User: The target is an RNA polymerase sigma-70 region 2 domain-containing protein from the Parcubacteria group: MLGKRFEKELEMIENALQDEQSKDEFKEYLKPLVEAIAEAYYKNKKARRVSKKKLIEAGWAHFDFALKKYKERAELMMERKNELFYFSTYFTWFIRQGIVEYLKSLDKK

The starting nanobody is: DVQLVESGGGSVQAGGSLRLSCAASGKTSSIKAMGWFRQAPGKEREGVAAGASSDGPTYYADSVKGRFTVSLDNAENTVYLQMNSLKPEDTALYYCAAASEFPLNPLSPSEYDYWGQGTQVTVSS

Computed backbone of the complex, before any changes:
């Protein structure tokens, strides 16, 4: 059985794919996750003096791709099995990717 | 494409430790995640541990949390599995795997594109 949080997240994803206001609302729902990961990078000295705000912005860089990719793959997994992860778990990969890419871009300058 | 070679398997007594290594070669720039899987005789292959980078998230099966640690060396395209407090139930053929896309479920074998030949871990009581 899917939990109430999981069903809420799926509904928010469907709405976010249809209009920008719903997408902004879904981003507000995910904001604590992005901020927590960015905070971890900010406190863990990755050798640079970067603002927490910039790390948060970088954490969003792949959000649209992650959202689209999740919908595509989650539909396939539901057809085959009843196991489906939260989008928030999947999105963690992309949050970190965006931050790491940003930090690497600073090294080249 | 990508070739994976495991090493470090062997036999130990319960409570002992082993460290598995998996080196990736070939088109390694396409790898987004690496993980460890295991298969005991008569059982299905199950995910043990997975990660994307040395400073990225790691995922563990509940049965190994607190005992096993996955780590990645991005510079050498190598993933390690430190196995402590080993139990007879950990006896299995351990596989290294790599995915070219971020996995939706990091511990699901179906998410991984490339596989090693496996290395045997045997834990005696």
């Amino acid at each position: 059985m899917l939990g109430k949080r999981f069903e809420k997240e799926l509904e928010m994803i469907e709405n976010a794919l249809q209009d920008e206001q719903s997408k902004d609302e879904f981003k507000e729902y995910l904001k604590p996750l992005v901020e927590a990961i960015a905070e971890a990078y900010y406190k863990n000295k990755k050798a640079r003096r970067v603002s927490k705000k910039k790390l948060i912005e970088a954490g969003w860089a792949h959000f649209d791709f992650a959202l689209k990719k999740y919908k595509e793959r989650a539909e396939l997994m539901m057809e085959r099995k009843n196991e489906l992860f939260y989008f928030s778990t999947y999105f963690t990969w992309f949050i970190r990717q965006g931050i790491v890419e940003y930090l690497k871009s600073l090294d080249k300058k | 494409d990508v070739q994976l070679v495991e090493s470090g398997g062997g036999s130990v007594q319960a409570g002992g430790s082993l460290r598995l290594s998996c080196a990736a070669s070939g088109k390694t720039s396409s790898i987004k995640a690496m993980g460890w899987f295991r298969q005991a005789p008569g059982k299905e292959r199950e995910g043990v541990a997975a990660g994307a980078s040395s400073d990225g998230p790691t995922y563990y099966a509940d049965s190994v949390k607190g005992r096993f640690t996955v780590s990645l060396d991005n510079a050498e395209n190598t993933v390690y599995l430190q196995m402590n407090s080993l139990k007879p139930e950990d006896t299995a053929l351990y596989y290294c795997a790599a995915a070219s896309e971020f996995p939706l479920n990091p511990l699901s074998p179906s998410e991984y594109d490339y596989w090693g030949q496996g290395t045997q871990v045997t834990v005696s009581s």

Where do they meet?

Expert: The site is mostly helical, with the target's Trp93 surrounded by residues from all three binder CDR loops. CDR3 also reaches the target's Arg73, Tyr90 and loop residue Phe85. Numbering runs sequentially along each chain, not by an antibody scheme. All structures and binding outcomes here are computed predictions, not measurements.

User: What do the substitutions L104G and P106L do?

Expert: They are expected to reduce affinity, so the starting design remains the reference. In CDR3, Leu104 lies against the target's Tyr70, Arg73, Ala74, Met77 and Tyr90, while Pro106 touches Phe85 and Trp93. The variant has no reliable placement. Glycine removes a hydrophobic side chain and leucine replaces a rigid ring; either could be responsible.

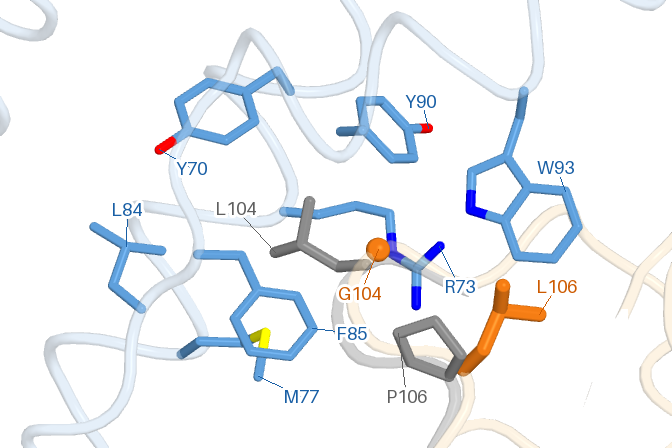
L104G and P106L laid onto the earlier pose near Tyr70, Phe85 and Trp93, with old side chains gray, new ones orange and target residues blue. The close-ups each come from a single predicted structure, whose polar contacts are dashed; a bond that most other predictions lack is treated as absent in the text.

User: What about A52S in CDR2?

Expert: Predicted affinity is essentially unchanged, and the reference stays. Serine touches the target's Trp93 as alanine does, so a small hydroxyl seems tolerated.

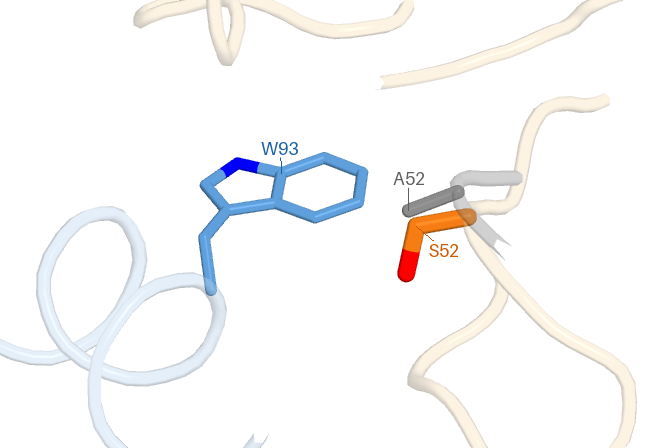
A52S beside the target's Trp93.

User: And Y59E with F102W?

Expert: This is a poorer predicted binder, and is dropped. Tyr59 in CDR2 rests on the target's Trp93. Phe102 in CDR3 contacts Trp93, Phe94 and Gln97, and its backbone hydrogen-bonds to Arg73. No dependable pose emerges, perhaps because glutamate suits an aromatic surface badly or tryptophan is too bulky.

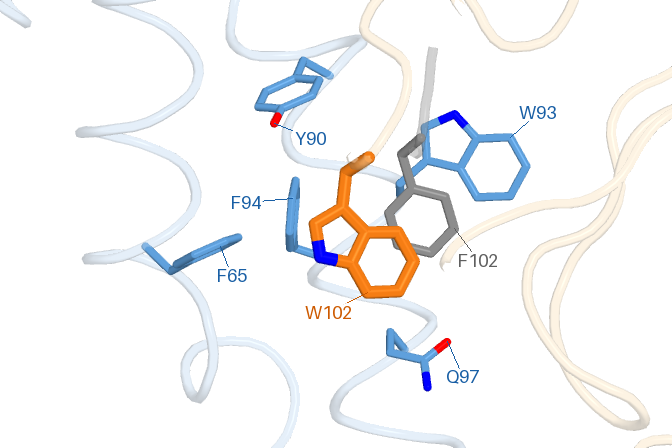
F102W among the target's Trp93, Phe94 and Gln97.

User: What does S53T do?

Expert: The modelled interface holds level, so the reference stands. Neither serine nor threonine at this CDR2 position keeps a consistent contact with the target.

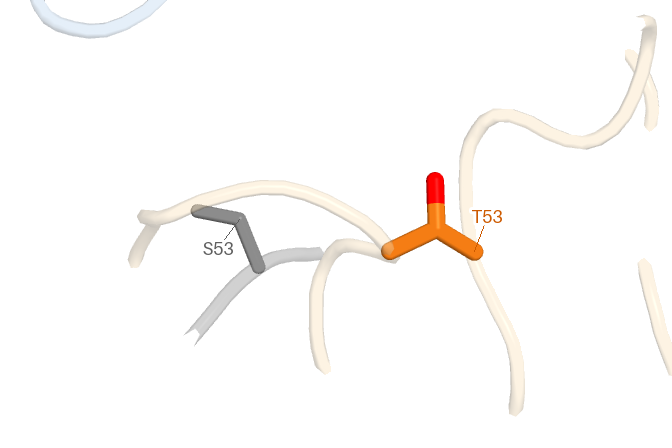
S53T, with no target residue close enough to draw.

User: How about D55S and L104Y?

Expert: The modelled interface deteriorates, and both are discarded. In CDR2, Asp55 has a backbone hydrogen bond with the target's Arg96, but the variant cannot be positioned with confidence. Tyrosine may crowd the space Leu104 fills, though this round cannot separate the substitutions.

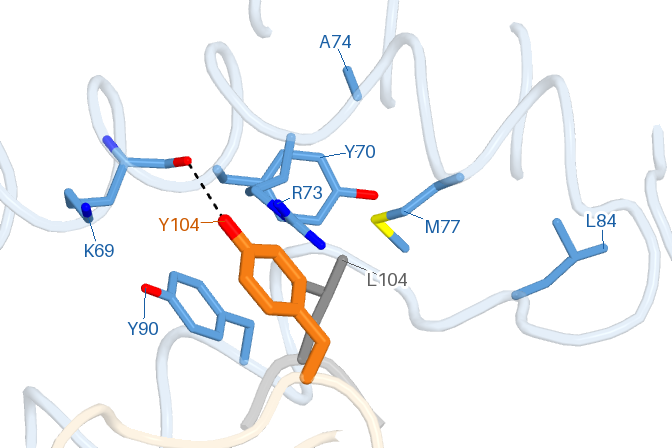
L104Y near the target's Tyr70, Arg73, Met77 and Tyr90.

User: What happens with A33V in CDR1?

Expert: It is expected to enhance affinity and becomes the reference. Both residues contact the target's Trp93, but valine's extra methyl groups plausibly fit more snugly against the ring.

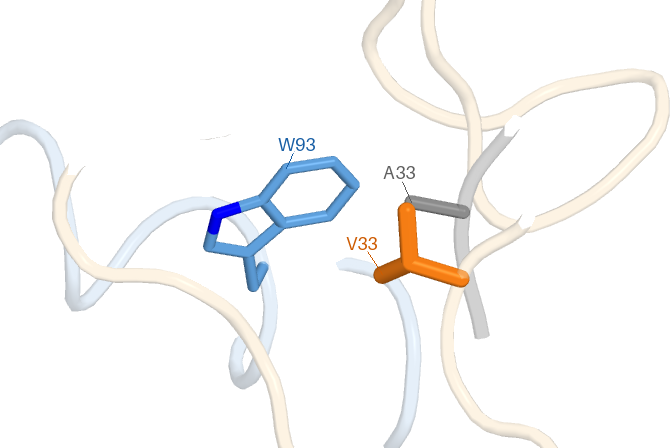
A33V beside the target's Trp93.

User: And S108L with S110E in CDR3?

Expert: The modelled interface improves greatly, making this the reference. Ser108 has no stable partner, and Ser110 only grazes the target's Arg80 and Asn82. Now Leu108 meets Asn82, and the negative Glu110 forms a salt bridge with the positive Arg80. The binder's Leu104 gains a backbone-to-backbone hydrogen bond with Phe85, while its Pro57 loses contact with Thr92. Together the substitutions appear to secure CDR3 along the target's loop.

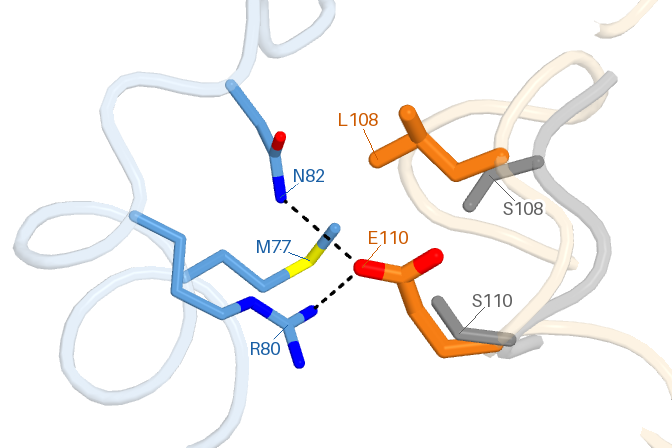
S108L and S110E near the target's Met77, Arg80 and Asn82.

User: What about V33A and D55F?

Expert: The pair gives a much poorer predicted binder, with no trustworthy pose, and is set aside. It undoes the valine against the target's Trp93 and replaces Asp55, which in this reference has both a salt bridge and a backbone hydrogen bond with Arg96. Losing valine probably contributes, given its earlier benefit.

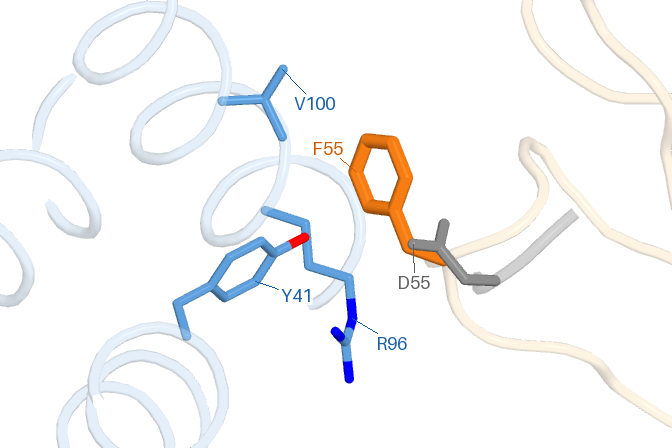
D55F near the target's Tyr41, Arg96 and Val100.

User: How do G56E and P106W fare?

Expert: They are expected to reduce affinity sharply, so neither is kept. Gly56 in CDR2 just brushes the target's Arg96, and Pro106 sits against Phe85. The variant's placement is uncertain. Replacing glycine or proline can alter a loop's shape, and tryptophan needs far more room.

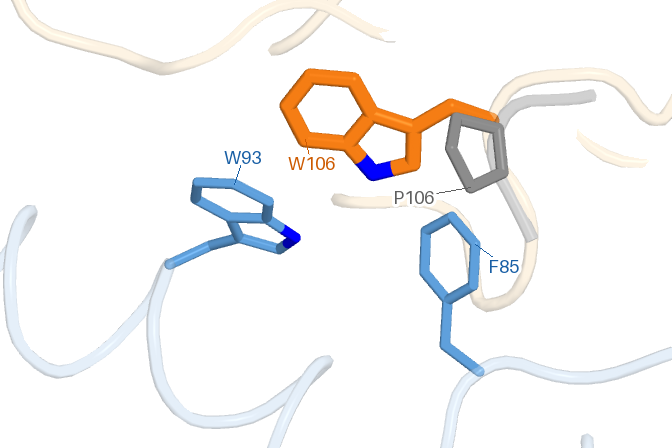
P106W beside the target's Phe85 and Trp93.

User: And E101S with L108D?

Expert: The modelled interface deteriorates badly, and the reference stays. Serine cannot keep the salt bridge from Glu101 in CDR3 to the target's Lys69, and aspartate puts a charge where Leu108 meets Asn82. With no reliable pose, either remains a possible cause.

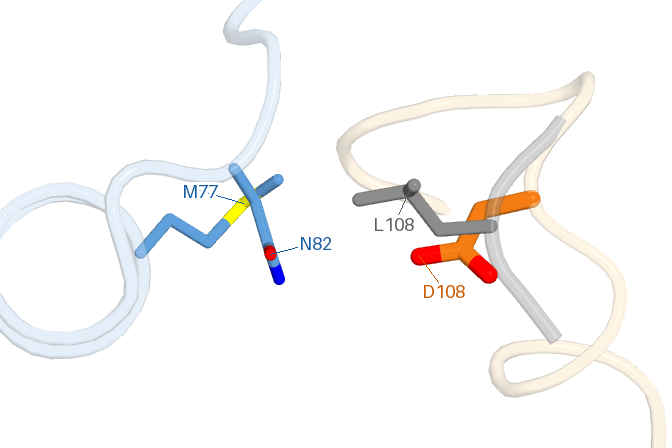
L108D near the target's Met77 and Asn82.

User: What does L108M do alone?

Expert: It makes a poorer predicted binder, so leucine stays. Methionine contacts the target's Met77 instead of Asn82. The binder's Pro57 regains Thr92 and its Asn105 touches Phe85, but Leu104 loses its backbone hydrogen bond with Phe85. Leucine's branched shape may help hold CDR3 in register, so hydrophobicity alone seems insufficient.

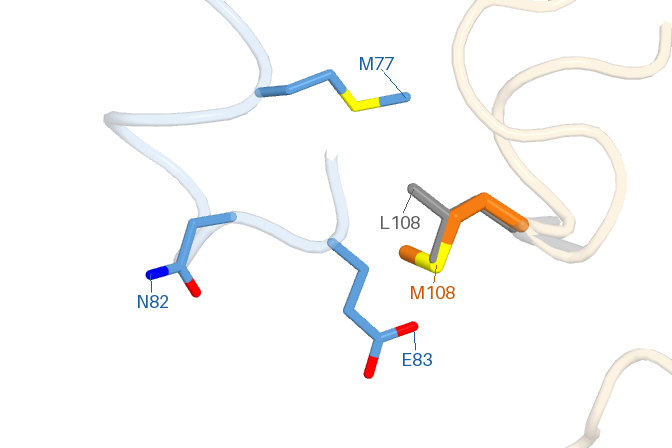
L108M near the target's Met77, Asn82 and Glu83.

User: What about F102V and L108E?

Expert: A large drop in affinity is predicted, and neither is retained. Valine offers less surface than Phe102 to the target's Trp93 and Phe94, while glutamate replaces the leucine beside Asn82. Both may cost packing, though there is no dependable pose to confirm it.

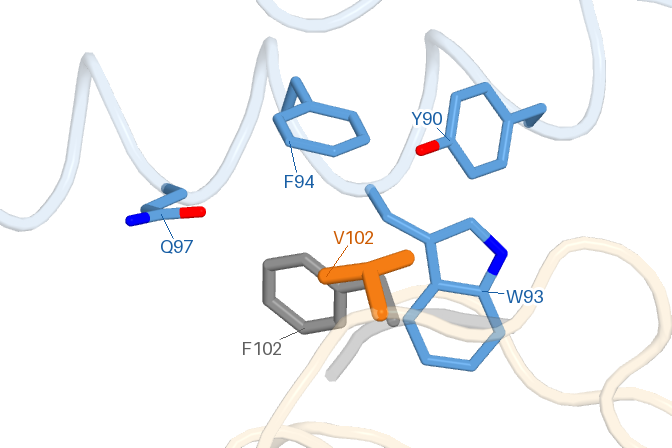
F102V among the target's Tyr90, Trp93, Phe94 and Gln97.

User: And F102E by itself?

Expert: This is a far poorer predicted binder, with no convincing placement, so Phe102 stays. Here the loss belongs to one substitution. A charged carboxylate is probably a bad replacement for a ring nestled against the target's Trp93, Phe94 and Gln97.

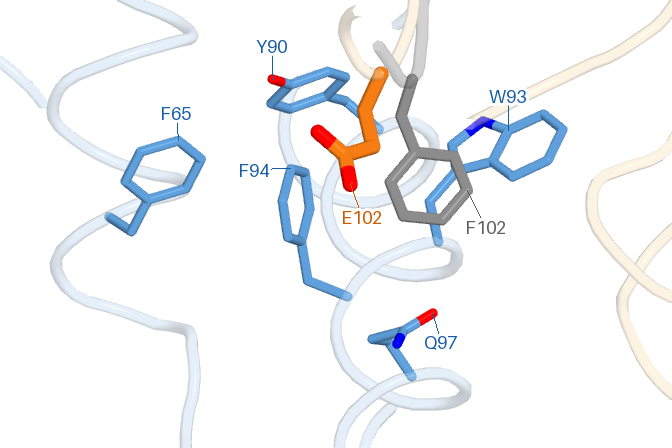
F102E among the target's Phe65, Trp93, Phe94 and Gln97.

User: How about N105Y and P106G?

Expert: The modelled interface deteriorates markedly, leaving the reference in place. In CDR3, Asn105 hydrogen-bonds to the backbone of the target's Glu83, and Pro106 leans on Phe85. The new pose is unresolved; tyrosine may not reproduce that bond, and glycine may loosen the loop.

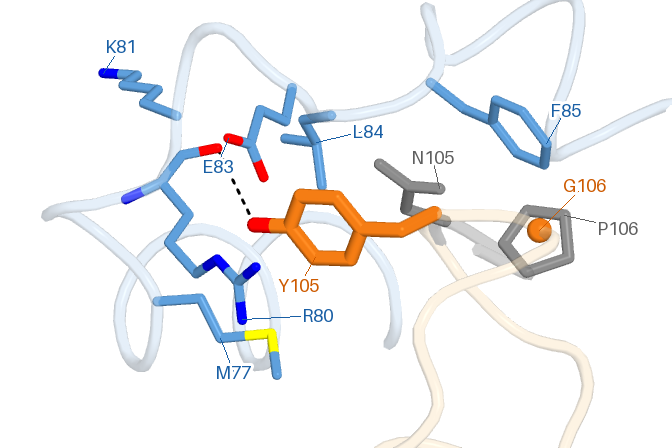
N105Y and P106G near the target's Glu83, Leu84 and Phe85.

User: What happens when D55F and L108D are combined?

Expert: They are expected to reduce affinity substantially and are not carried forward. Phe55 gives up the salt bridge with the target's Arg96, keeps the backbone bond and touches Tyr41. Asp108 trades contact with Asn82 for a salt bridge with Arg80. Meanwhile, the hydrogen bonds from the binder's Leu104 to Phe85 and Asn105 to Glu83 disappear. The new contacts apparently cannot make up for these losses.

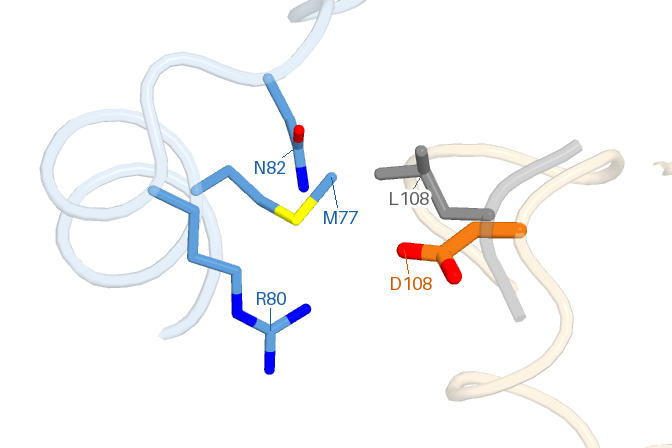
L108D near the target's Met77, Arg80 and Asn82.

User: And P106E alone?

Expert: Predicted affinity falls steeply, so proline stays. The variant has no reliable pose. Glutamate removes the backbone constraint and brings charge beside the target's Phe85, and either effect could explain the loss.

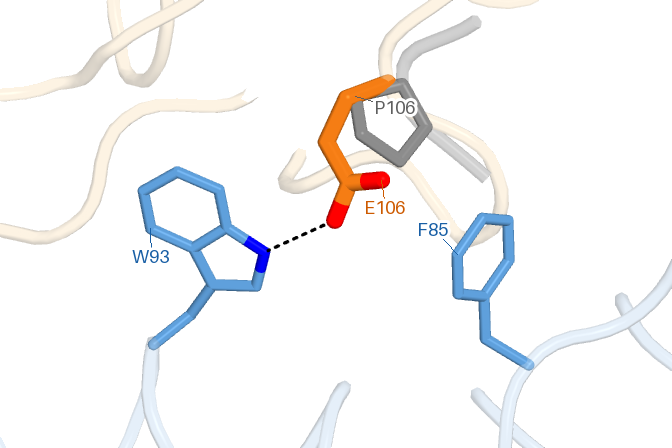
P106E beside the target's Phe85 and Trp93.

User: What about S53G with P106S?

Expert: The result is a poorer predicted binder, and is dropped. Glycine loses Ser53's faint contact with the target's Arg96. Ser106 only skims Phe85 and Trp93, although the binder's Asn105 gains contact with Phe85. Losing proline's packing is the likelier cause, consistent with P106E.

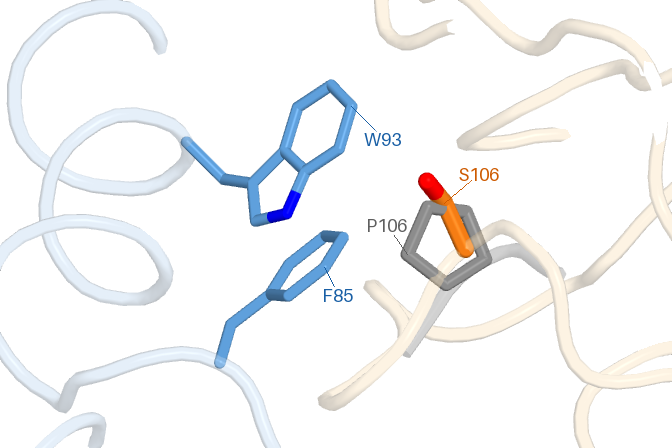
P106S beside the target's Phe85 and Trp93.

User: How do S29F and D55G fare?

Expert: The modelled interface improves, and this becomes the reference. Position 29 in CDR1 has no lasting target contact before or after, and Gly55 gives up both of aspartate's bonds with the target's Arg96. Elsewhere, the binder's Leu108 gains contact with Arg80, and its Glu111 with Met77. The contacts do not explain which substitution helps, but the Arg96 salt bridge is dispensable here.

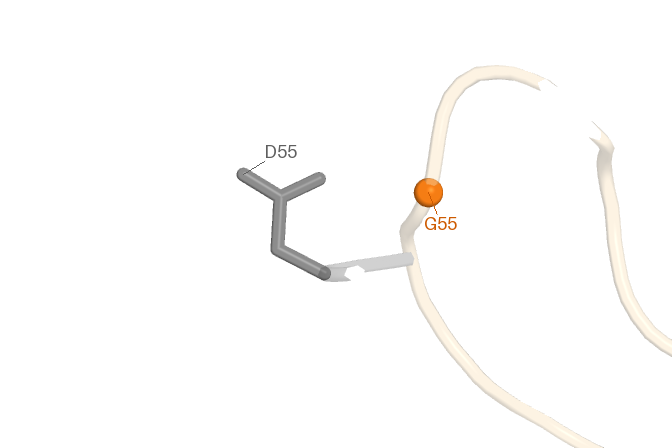
D55G, with the old binder laid onto the new pose and no target residue close enough to draw.

User: And A52S together with S53T?

Expert: No real change in affinity is expected, so the reference stands. As when each is tried alone, Ser52 keeps alanine's contact with the target's Trp93, and position 53 has no regular partner.

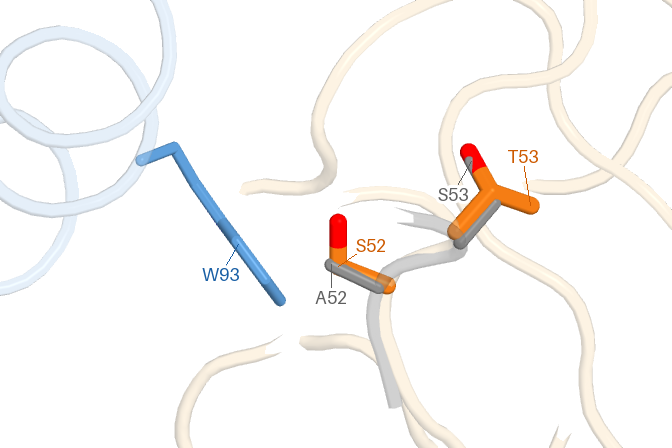
A52S and S53T near the target's Trp93.

User: Which design is best overall, and what does this target want?

Expert: The design carrying S29F, A33V, D55G, S108L and S110E is a far better predicted binder than the start, with a confidently modelled interface: DVQLVESGGGSVQAGGSLRLSCAASGKTFSIKVMGWFRQAPGKEREGVAAGASSGGPTYYADSVKGRFTVSLDNAENTVYLQMNSLKPEDTALYYCAAASEFPLNPLLPEEYDYWGQGTQVTVSS

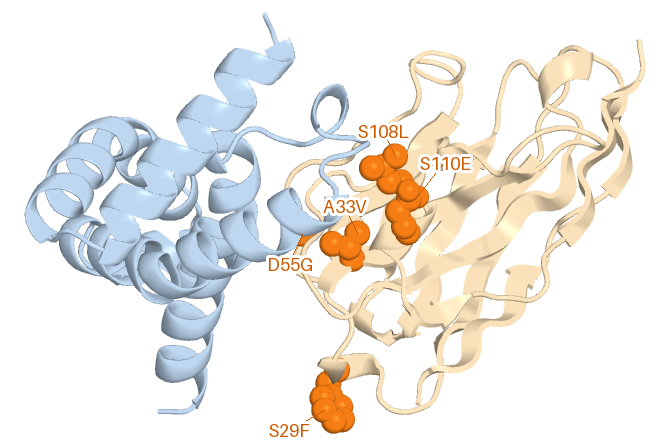
The whole final complex, with the target pale blue, the binder pale orange and side chains that differ from the start as orange spheres.

The predictions favor largely nonpolar packing around the target's Trp93, supplied by the binder's Val33, Ala52, Tyr59, Phe102, Pro103 and Pro106. Valine beats alanine at 33, while 52 accepts alanine or serine. Leu104 fills the space by the target's Tyr70, Ala74 and Tyr90, and it and Asn105 hydrogen-bond to the target's backbone at Phe85 and Glu83.

Around this core, they favor acidic binder residues facing basic target residues: Glu101 with Lys69 and Arg73, Glu111 with Arg73, and Glu110 with Arg80, supported by leucine at 108.

They disfavor glutamate at 102 or 106 and methionine at 108. Every other replacement tried at 102, 104, 106 or 108, once leucine is there, also comes with a predicted loss, though always alongside a second substitution. Avoid trading away CDR3's packing and backbone hydrogen bonds for an extra salt bridge.